Mutating a minibinder against a serine/threonine-protein phosphatase

An arginine on a loop of the target, a eukaryotic serine/threonine-protein phosphatase, lay where the first and third helices of a 67-residue minibinder both met its surface. Arginine offers two kinds of contact: a charged tip for salt bridges and a hydrocarbon stem for packing. All structures and binding effects described here were predicted by computation, and none was measured at the bench.

Target sequence: MNPKDLDKVIDILKKCKLIEEREVRNLCSEAKLLLSKEDNVRNVDIPVIICGDIHGQFHDLKELFNIGNELPHVNYIFLGDYVDRGKYSIETFLLLLALKIKYPLHLTLIRGNHESRQISEIYGFYDECLKKYGSINVWKYCTDVFDYLCIGAIIEGKYFCIHGGLSPSIEKIDELKKIYRFQEIPKNGPLCDIMWSDPNDQNGWTKSPRGAGHLYGQDIVEKFCYINNIHIIARAHQLVMEGYKWSFNKKLVTIWSAPNYCYRCGNIASIMEIDENLFFNFKRFGPSTIDQHYLNNNNTTELRKFPPVYFS

Starting binder: MSRERWEFKDEAQEEFFDLLEAIAFDMGVSEEDFDEAMEEIRDEFYAWNPDNDQEVIFKFARFIESR

Backbone model:
Amino acid sequence: MNPKDLDKVIDILKKCKLIEEREVRNLCSEAKLLLSKEDNVRNVDIPVIICGDIHGQFHDLKELFNIGNELPHVNYIFLGDYVDRGKYSIETFLLLLALKIKYPLHLTLIRGNHESRQISEIYGFYDECLKKYGSINVWKYCTDVFDYLCIGAIIEGKYFCIHGGLSPSIEKIDELKKIYRFQEIPKNGPLCDIMWSDPNDQNGWTKSPRGAGHLYGQDIVEKFCYINNIHIIARAHQLVMEGYKWSFNKKLVTIWSAPNYCYRCGNIASIMEIDENLFFNFKRFGPSTIDQHYLNNNNTTELRKFPPVYFS
Amino acid sequence: MSRERWEFKDEAQEEFFDLLEAIAFDMGVSEEDFDEAMEEIRDEFYAWNPDNDQEVIFKFARFIESR
Repeated sequence: MNPKDLDKVIDILKKCKLIEEREVRNLCSEAKLLLSKEDNVRNVDIPVIICGDIHGQFHDLKELFNIGNELPHVNYIFLGDYVDRGKYSIETFLLLLALKIKYPLHLTLIRGNHESRQISEIYGFYDECLKKYGSINVWKYCTDVFDYLCIGAIIEGKYFCIHGGLSPSIEKIDELKKIYRFQEIPKNGPLCDIMWSDPNDQNGWTKSPRGAGHLYGQDIVEKFCYINNIHIIARAHQLVMEGYKWSFNKKLVTIWSAPNYCYRCGNIASIMEIDENLFFNFKRFGPSTIDQHYLNNNNTTELRKFPPVYFS
Repeated sequence: MSRERWEFKDEAQEEFFDLLEAIAFDMGVSEEDFDEAMEEIRDEFYAWNPDNDQEVIFKFARFIESR
């Protein structure tokens, strides 16, 4: 895609407007090629902004960029979960892909558990694609890209960034670099665990109530950090009402970037900034007024289907 | 099932229950923790209307976080 055509696509998507289906296909094809050449775990330079779940809340993503900084003046890491729940998953994901193509060295897109066919077929993205385009083709193009998203990032050898958490199958980050990632998220194993796992106050490994991944305690995090010379694990995956939450004596931080989640929850969102001197700061933000207007005009929310069992 | 323990006055209250279930799932909690949180907000849930749903959700999510 030449620079002028990419800029036109970005300009359309920034207005929260759809591009033509063939342009979605072309954008996804180019993104797949770019992402296929990236390592499973990327090294990312400072300064950098770390972002949690977005979940198709497009107008809140715009506010996130307003409080952060413009690409390419700062690097961005998105920890995953771009789609499902919210109303603008297509526009959100496609804008991020277009920005990834334009600024390939400055934007890192990590895969979340919602970047799968199994999850996105159920929790909004499939239905959104069918409604907005009249076919499942856009869903197919986008879900093919999901398989190529990286699974982690390292900032200055000190921050380890993943969507969910750790795996009992992985002690060293180098083991993640060897996983064949170009696949649907498996039902178990380290690729699954990275995207599905959650921290737990109990030491050791515990069975996850999500039905996928594991719960990992403070001892697990401390051992992993020691072995890998990591100071902080940054992750997302869990709604935290204040926008971020420290765990395990500041060895792990959960970051959530979808304010007023599902347009109803009343939570605050945040981003984590790491400057050129390796100092971190959080910027918190609330929901866009555009989405508040939408809620007030429609007392019925869009379909929210939450099956009781994901991997039964 | 947790859902079957509850009686809904209308479709809007049923959709609100579904939202609370989704929030609990996105917070990574067990069915037992969800049931406890629902019992904590039982009176608010049955008195729920669209004008106070954020207050009920906030109490629900805070209860889960405090666990």

That arginine was the target's Arg264. Each mutant below was made in the binder from the best design so far, initially the starting sequence, and was compared with it.

1. Glu15→Leu, Gly28→Ser and Arg62→Pro together greatly reduced predicted binding. The binder's Arg62, in helix 3, had formed a salt bridge with target Glu242, while Glu15 and Gly28 had only grazed the surface. The mutant could not be placed reliably. Proline removes the charge and disrupts helices, a plausible cause that was never isolated.

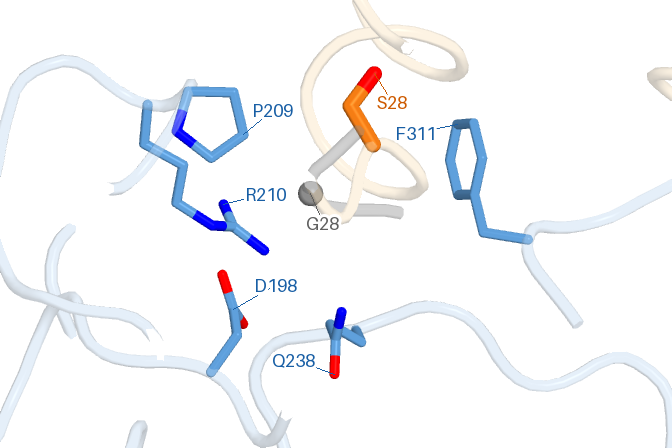
Gly28→Ser is shown near target Asp198, Pro209, Arg210 and Gln238, with the old side chain gray, the new one orange and target residues blue. These views use one predicted model apiece and draw its polar contacts as dashes; a bond that most other predictions lack is treated as absent in the text.

2. Leu19→Tyr, Met27→Gln and Ser30→Phe were predicted to destabilize the complex. In helix 1, Leu19 had rested against target Cys262, Arg264 and Arg304, and Met27 against target Leu239. Added polarity there, or bulk at loop position 30, may have interfered, but the new arrangement was too uncertain to tell.

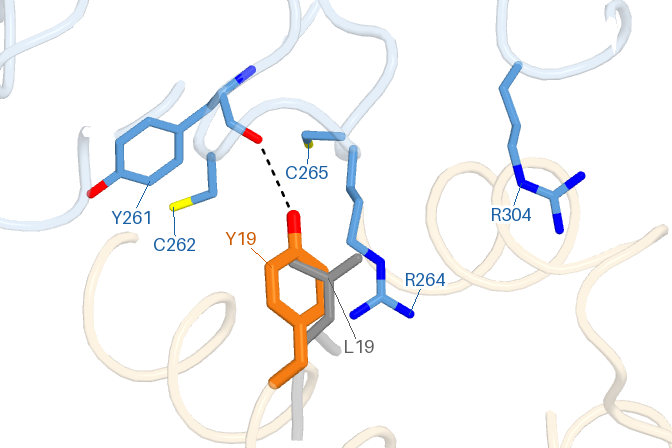
Leu19→Tyr is shown with target Cys262, Arg264 and Arg304.

3. Asp26→Gly made the design far less likely to bind, by the model. From helix 1, Asp26 had made a salt bridge to target Arg85, a hydrogen bond to target Tyr261 and a backbone hydrogen bond to target Leu239. No dependable complex emerged, probably because glycine lacks the carboxylate and also loosens helices.

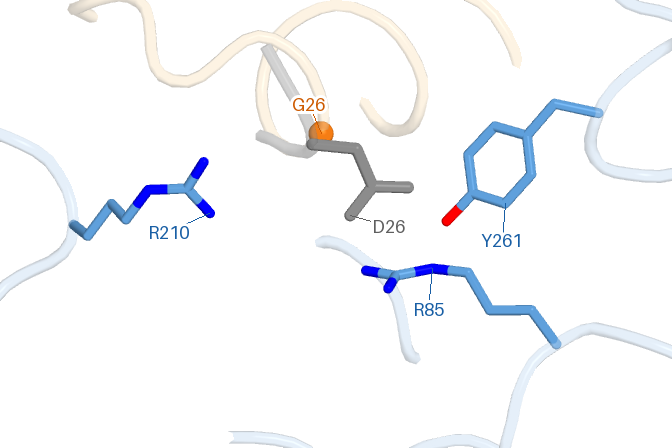
Asp26→Gly is shown with target Arg85, Arg210 and Tyr261.

4. Phe25→Tyr left predicted binding essentially unchanged and was not kept. This helix 1 residue stayed against target Tyr310 but traded target Trp196 and a backbone hydrogen bond to target Arg210 for target Phe311, which the binder's Glu21 also reached. Gains and losses apparently balanced.

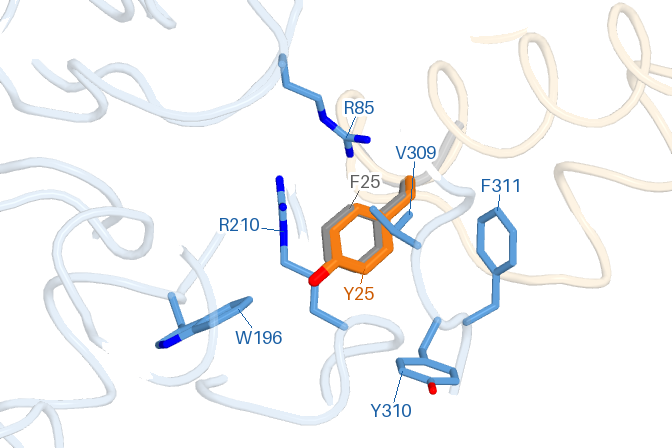
Phe25→Tyr is shown with target Trp196, Arg210, Tyr310 and Phe311.

5. Asp26→Val reduced predicted binding. The binder's position on the target became uncertain. Valine can neither pair with the charge of target Arg85 nor accept a side-chain hydrogen bond from target Tyr261, which suggested that glycine's flexibility had not been the whole problem.

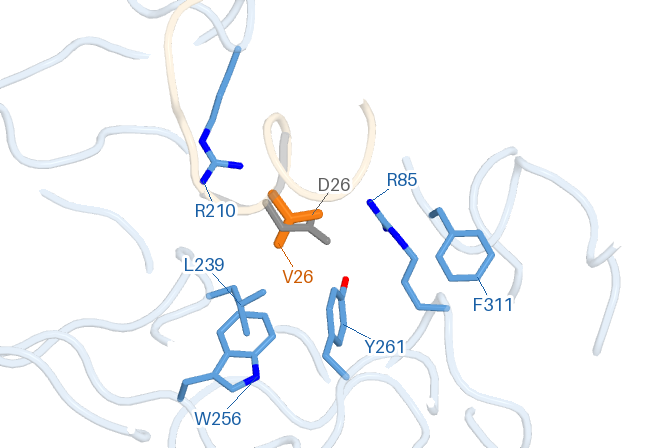
Asp26→Val is shown with target Arg85, Leu239 and Tyr261.

6. With Val29→Trp, Ile57→Phe and Ala61→Phe, the model found binding less likely. In helix 3, Ile57 had lain against target Arg264 and Cys265, and Ala61 against target Met241; Val29, in a loop, had hardly met the target. The aromatic rings may have crowded the interface, although no trustworthy structure confirmed this.

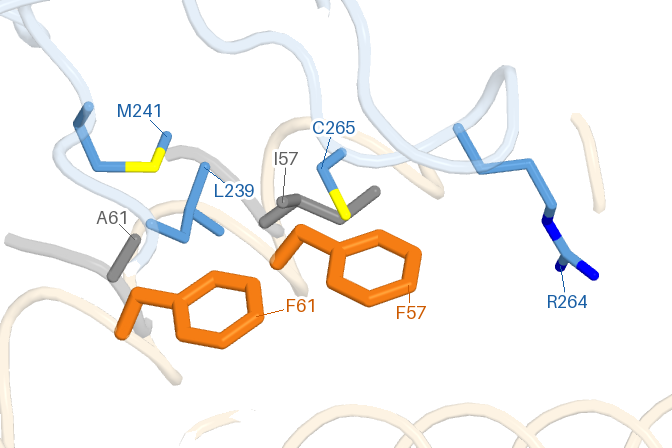
Ile57→Phe and Ala61→Phe are shown with target Met241, Arg264 and Cys265.

7. Asp26→Gln, Met27→Lys and Phe58→Ile were predicted to destabilize the complex severely. They removed the charge facing target Arg85, put a charge where methionine had met target Leu239, and shrank the helix 3 side chain touching target Met241. With no reliable placement, these effects could not be separated.

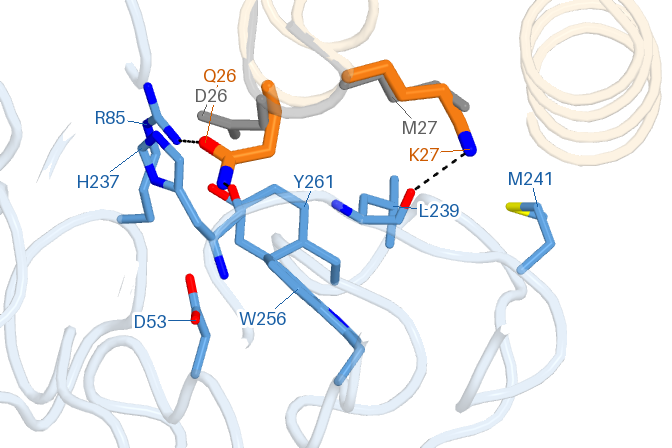
Asp26→Gln and Met27→Lys are shown with target Arg85, Leu239 and Tyr261.

8. After Asp26→Tyr, Met27→Leu and Trp48→Glu, predicted binding fell sharply. Again the model settled on no clear complex. Leucine kept position 27 hydrophobic, and the loop residue Trp48 had only brushed target Arg264, so losing the aspartate's salt bridge seemed the likeliest explanation.

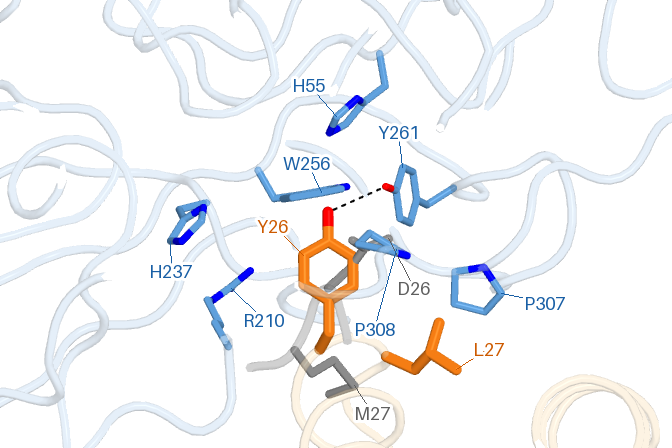
Asp26→Tyr and Met27→Leu are shown with target Arg210, His237 and Tyr261.

9. Glu31→Lys made no appreciable difference to predicted binding and was dropped. This helix 2 position had no lasting target contact with either charge, which probably explained its tolerance. Elsewhere, the binder's Phe25 gained packing against target Arg210, without evident benefit.

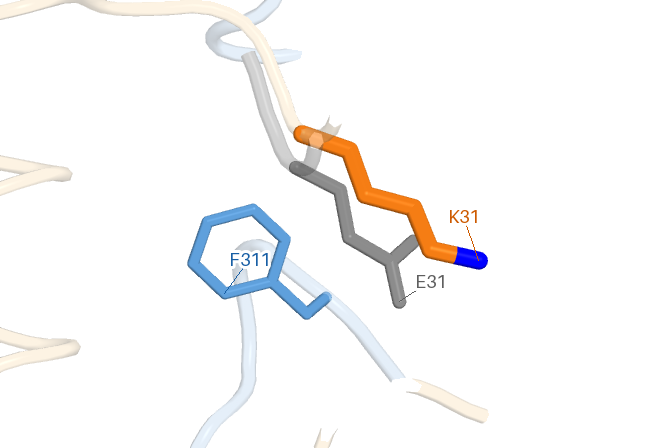
Glu31→Lys is shown with target Phe311.

10. Leu19→Phe greatly improved predicted binding and became the best design so far. The ring kept leucine's contacts with target Cys262 and Arg264 and exchanged target Arg304 for Cys265. One helical turn along, the binder's Ile23 gained contact with target Tyr261. A flat, nonpolar ring apparently fitted the cysteines and the arginine's stem better. Tyrosine had been tried here only alongside other mutations, so its hydroxyl could not be blamed for that earlier result.

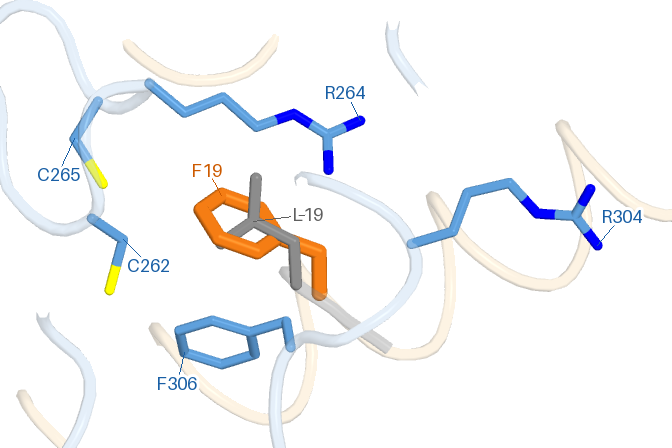
Leu19→Phe is shown with target Cys262, Arg264, Cys265 and Arg304.

11. Phe58→Gln was predicted to stabilize the complex and was carried forward with Phe19. Like phenylalanine, glutamine lay against target Met241, but it also reached target Gly266 and hydrogen-bonded to its backbone. Loops often leave backbone groups available, and the amide probably helped by satisfying one. The binder's Asp26 also gained a backbone hydrogen bond to target Arg210.

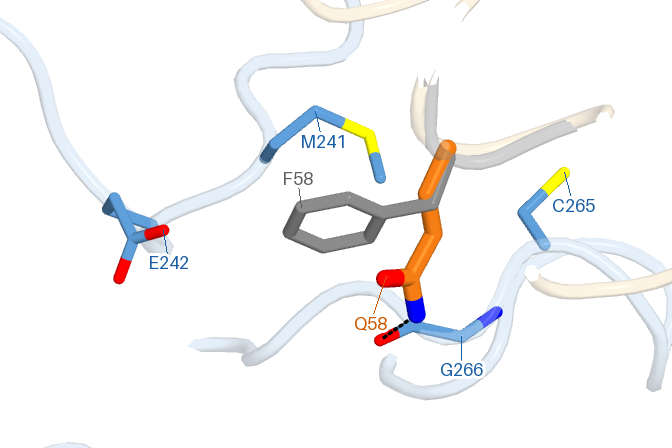
Phe58→Gln is shown with target Met241 and Gly266.

12. Ala22→Met, Val29→Ala and Arg62→Tyr made binding more likely, by the model, and all three joined the best design so far. In helix 1, Met22 packed against target Arg85, which alanine had scarcely reached. Tyr62 kept contact with target Met241 and replaced the salt bridge to target Glu242 with packing and a hydrogen bond. Position 29 still only skimmed target Pro209, and the binder's Asp26 lost its new backbone bond. Broader packing may have explained the gain, but no mutation was tested alone.

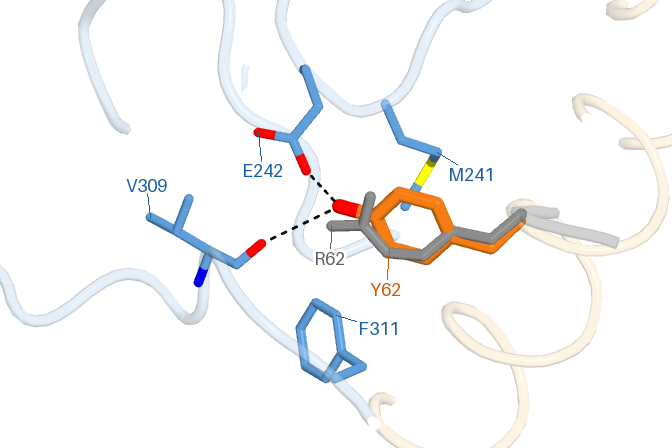
Arg62→Tyr is shown with target Met241 and Glu242.

13. Phe19→Trp, Ile23→Met and Phe25→Tyr reduced predicted binding. Position 19 lost target Cys262 and position 23 lost target Tyr261, while Tyr25 preserved the backbone bond to target Arg210. The binder's Gln58 also stopped packing against target Gly266. New contacts from binder Phe16 to target Arg264 and from binder Asp26 to target Arg210 apparently did not compensate.

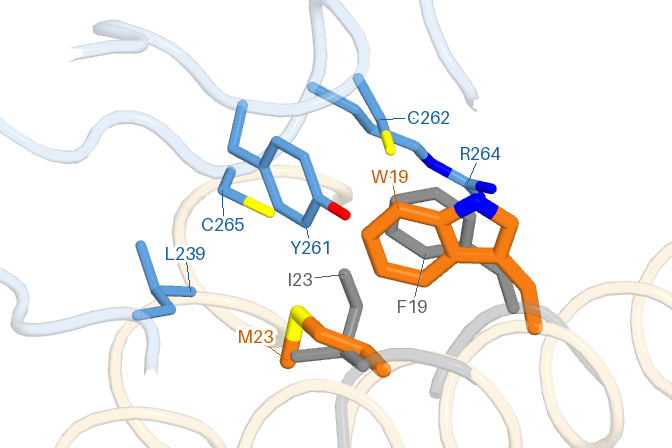
Phe19→Trp and Ile23→Met are shown with target Tyr261, Cys262, Arg264 and Cys265.

14. Gly28→Leu, Asp53→Ala and Ile57→Leu left the design much less likely to bind in the model. Asp53, in helix 3, had formed a salt bridge with target Arg264, and Ile57 had packed against the same arginine. Alanine could not supply that charge, and leucine may have been too bulky for the loop at position 28. Both ideas remained tentative, since the mutant had no convincing bound structure.

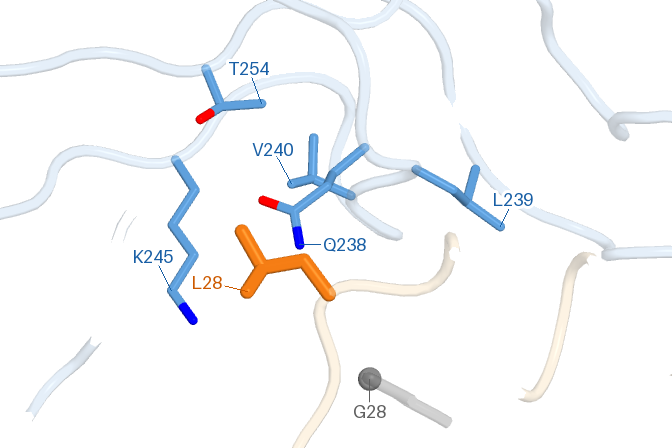
Gly28→Leu is shown with target Gln238, Leu239 and Val240, with the old binder laid onto the new pose.

15. Gln54→Trp destabilized the modelled complex. From helix 3, glutamine had hydrogen-bonded to target Asn260 and the backbone of target Arg264, and had rested on target Gly266. Tryptophan made only a glancing contact with the arginine, suggesting that this spot needed a slim polar group.

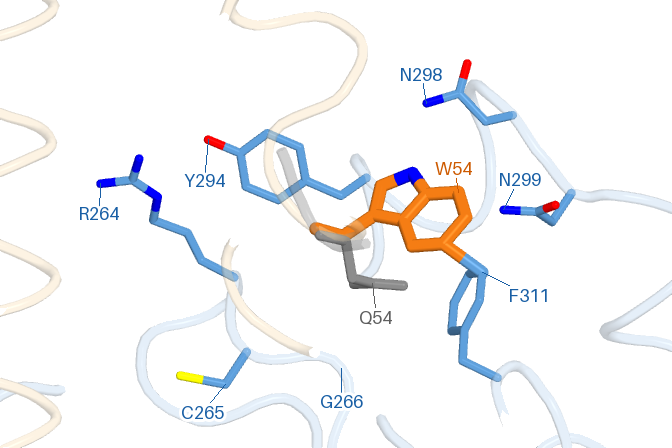
Gln54→Trp is shown with target Arg264, Cys265 and Gly266.

16. With Asp53→Glu, predicted binding stayed about the same, and the mutation was not retained. The longer acid preserved the salt bridge to target Arg264, although the binder shifted and its Gln58 lost packing against target Gly266. Charge seemed to matter more here than exact length.

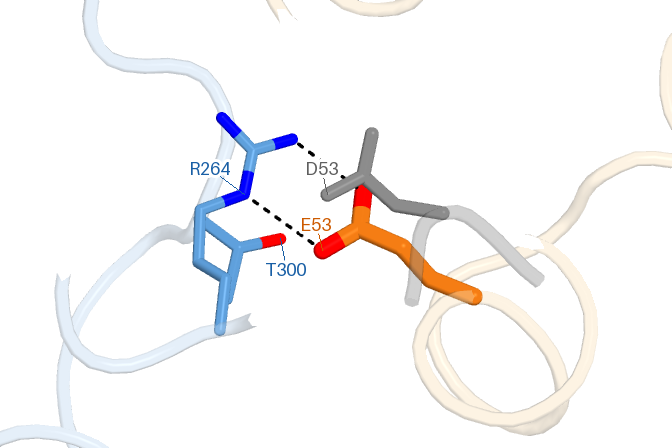
Asp53→Glu is shown with target Arg264 and Thr300.

The best design overall was mutant 12, which carried Leu19→Phe, Ala22→Met, Val29→Ala, Phe58→Gln and Arg62→Tyr. Its predicted binding was greatly improved over the start, and its interface was modelled with confidence.

Final binder: MSRERWEFKDEAQEEFFDFLEMIAFDMGASEEDFDEAMEEIRDEFYAWNPDNDQEVIQKFAYFIESR

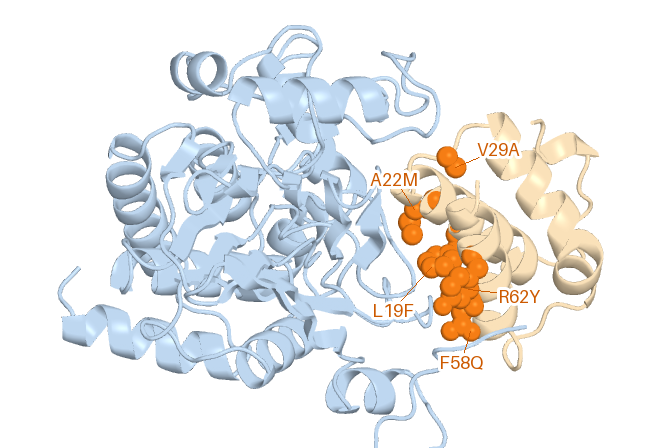
The final complex is shown with the target pale blue, the binder pale orange and the side chains that differ from the start as orange spheres.

In the binder's helix 1, the predictions favored aspartate at position 26, facing target Arg85 and Tyr261, and phenylalanine at 19, against target Cys262, Arg264 and Cys265. Hydrophobic Met22, Ile23 and Met27 completed that face, though their individual contributions were untested. In helix 3, they favored an acid at 53 for target Arg264, and glutamines at 54 and 58 to hydrogen-bond to the backbone of that arginine's loop. The binder's Ile57 packed on the same loop, while its Ala61, Tyr62 and Glu65 covered the region around target Met241.

The predictions argued against replacing the binder's Asp26 or putting tryptophan at 54. Less certainly, because these mutations came in groups, they disfavored proline in helix 3, alanine at 53, polar residues at 27, tryptophan at 19 and extra bulk at 28, 57 or 61.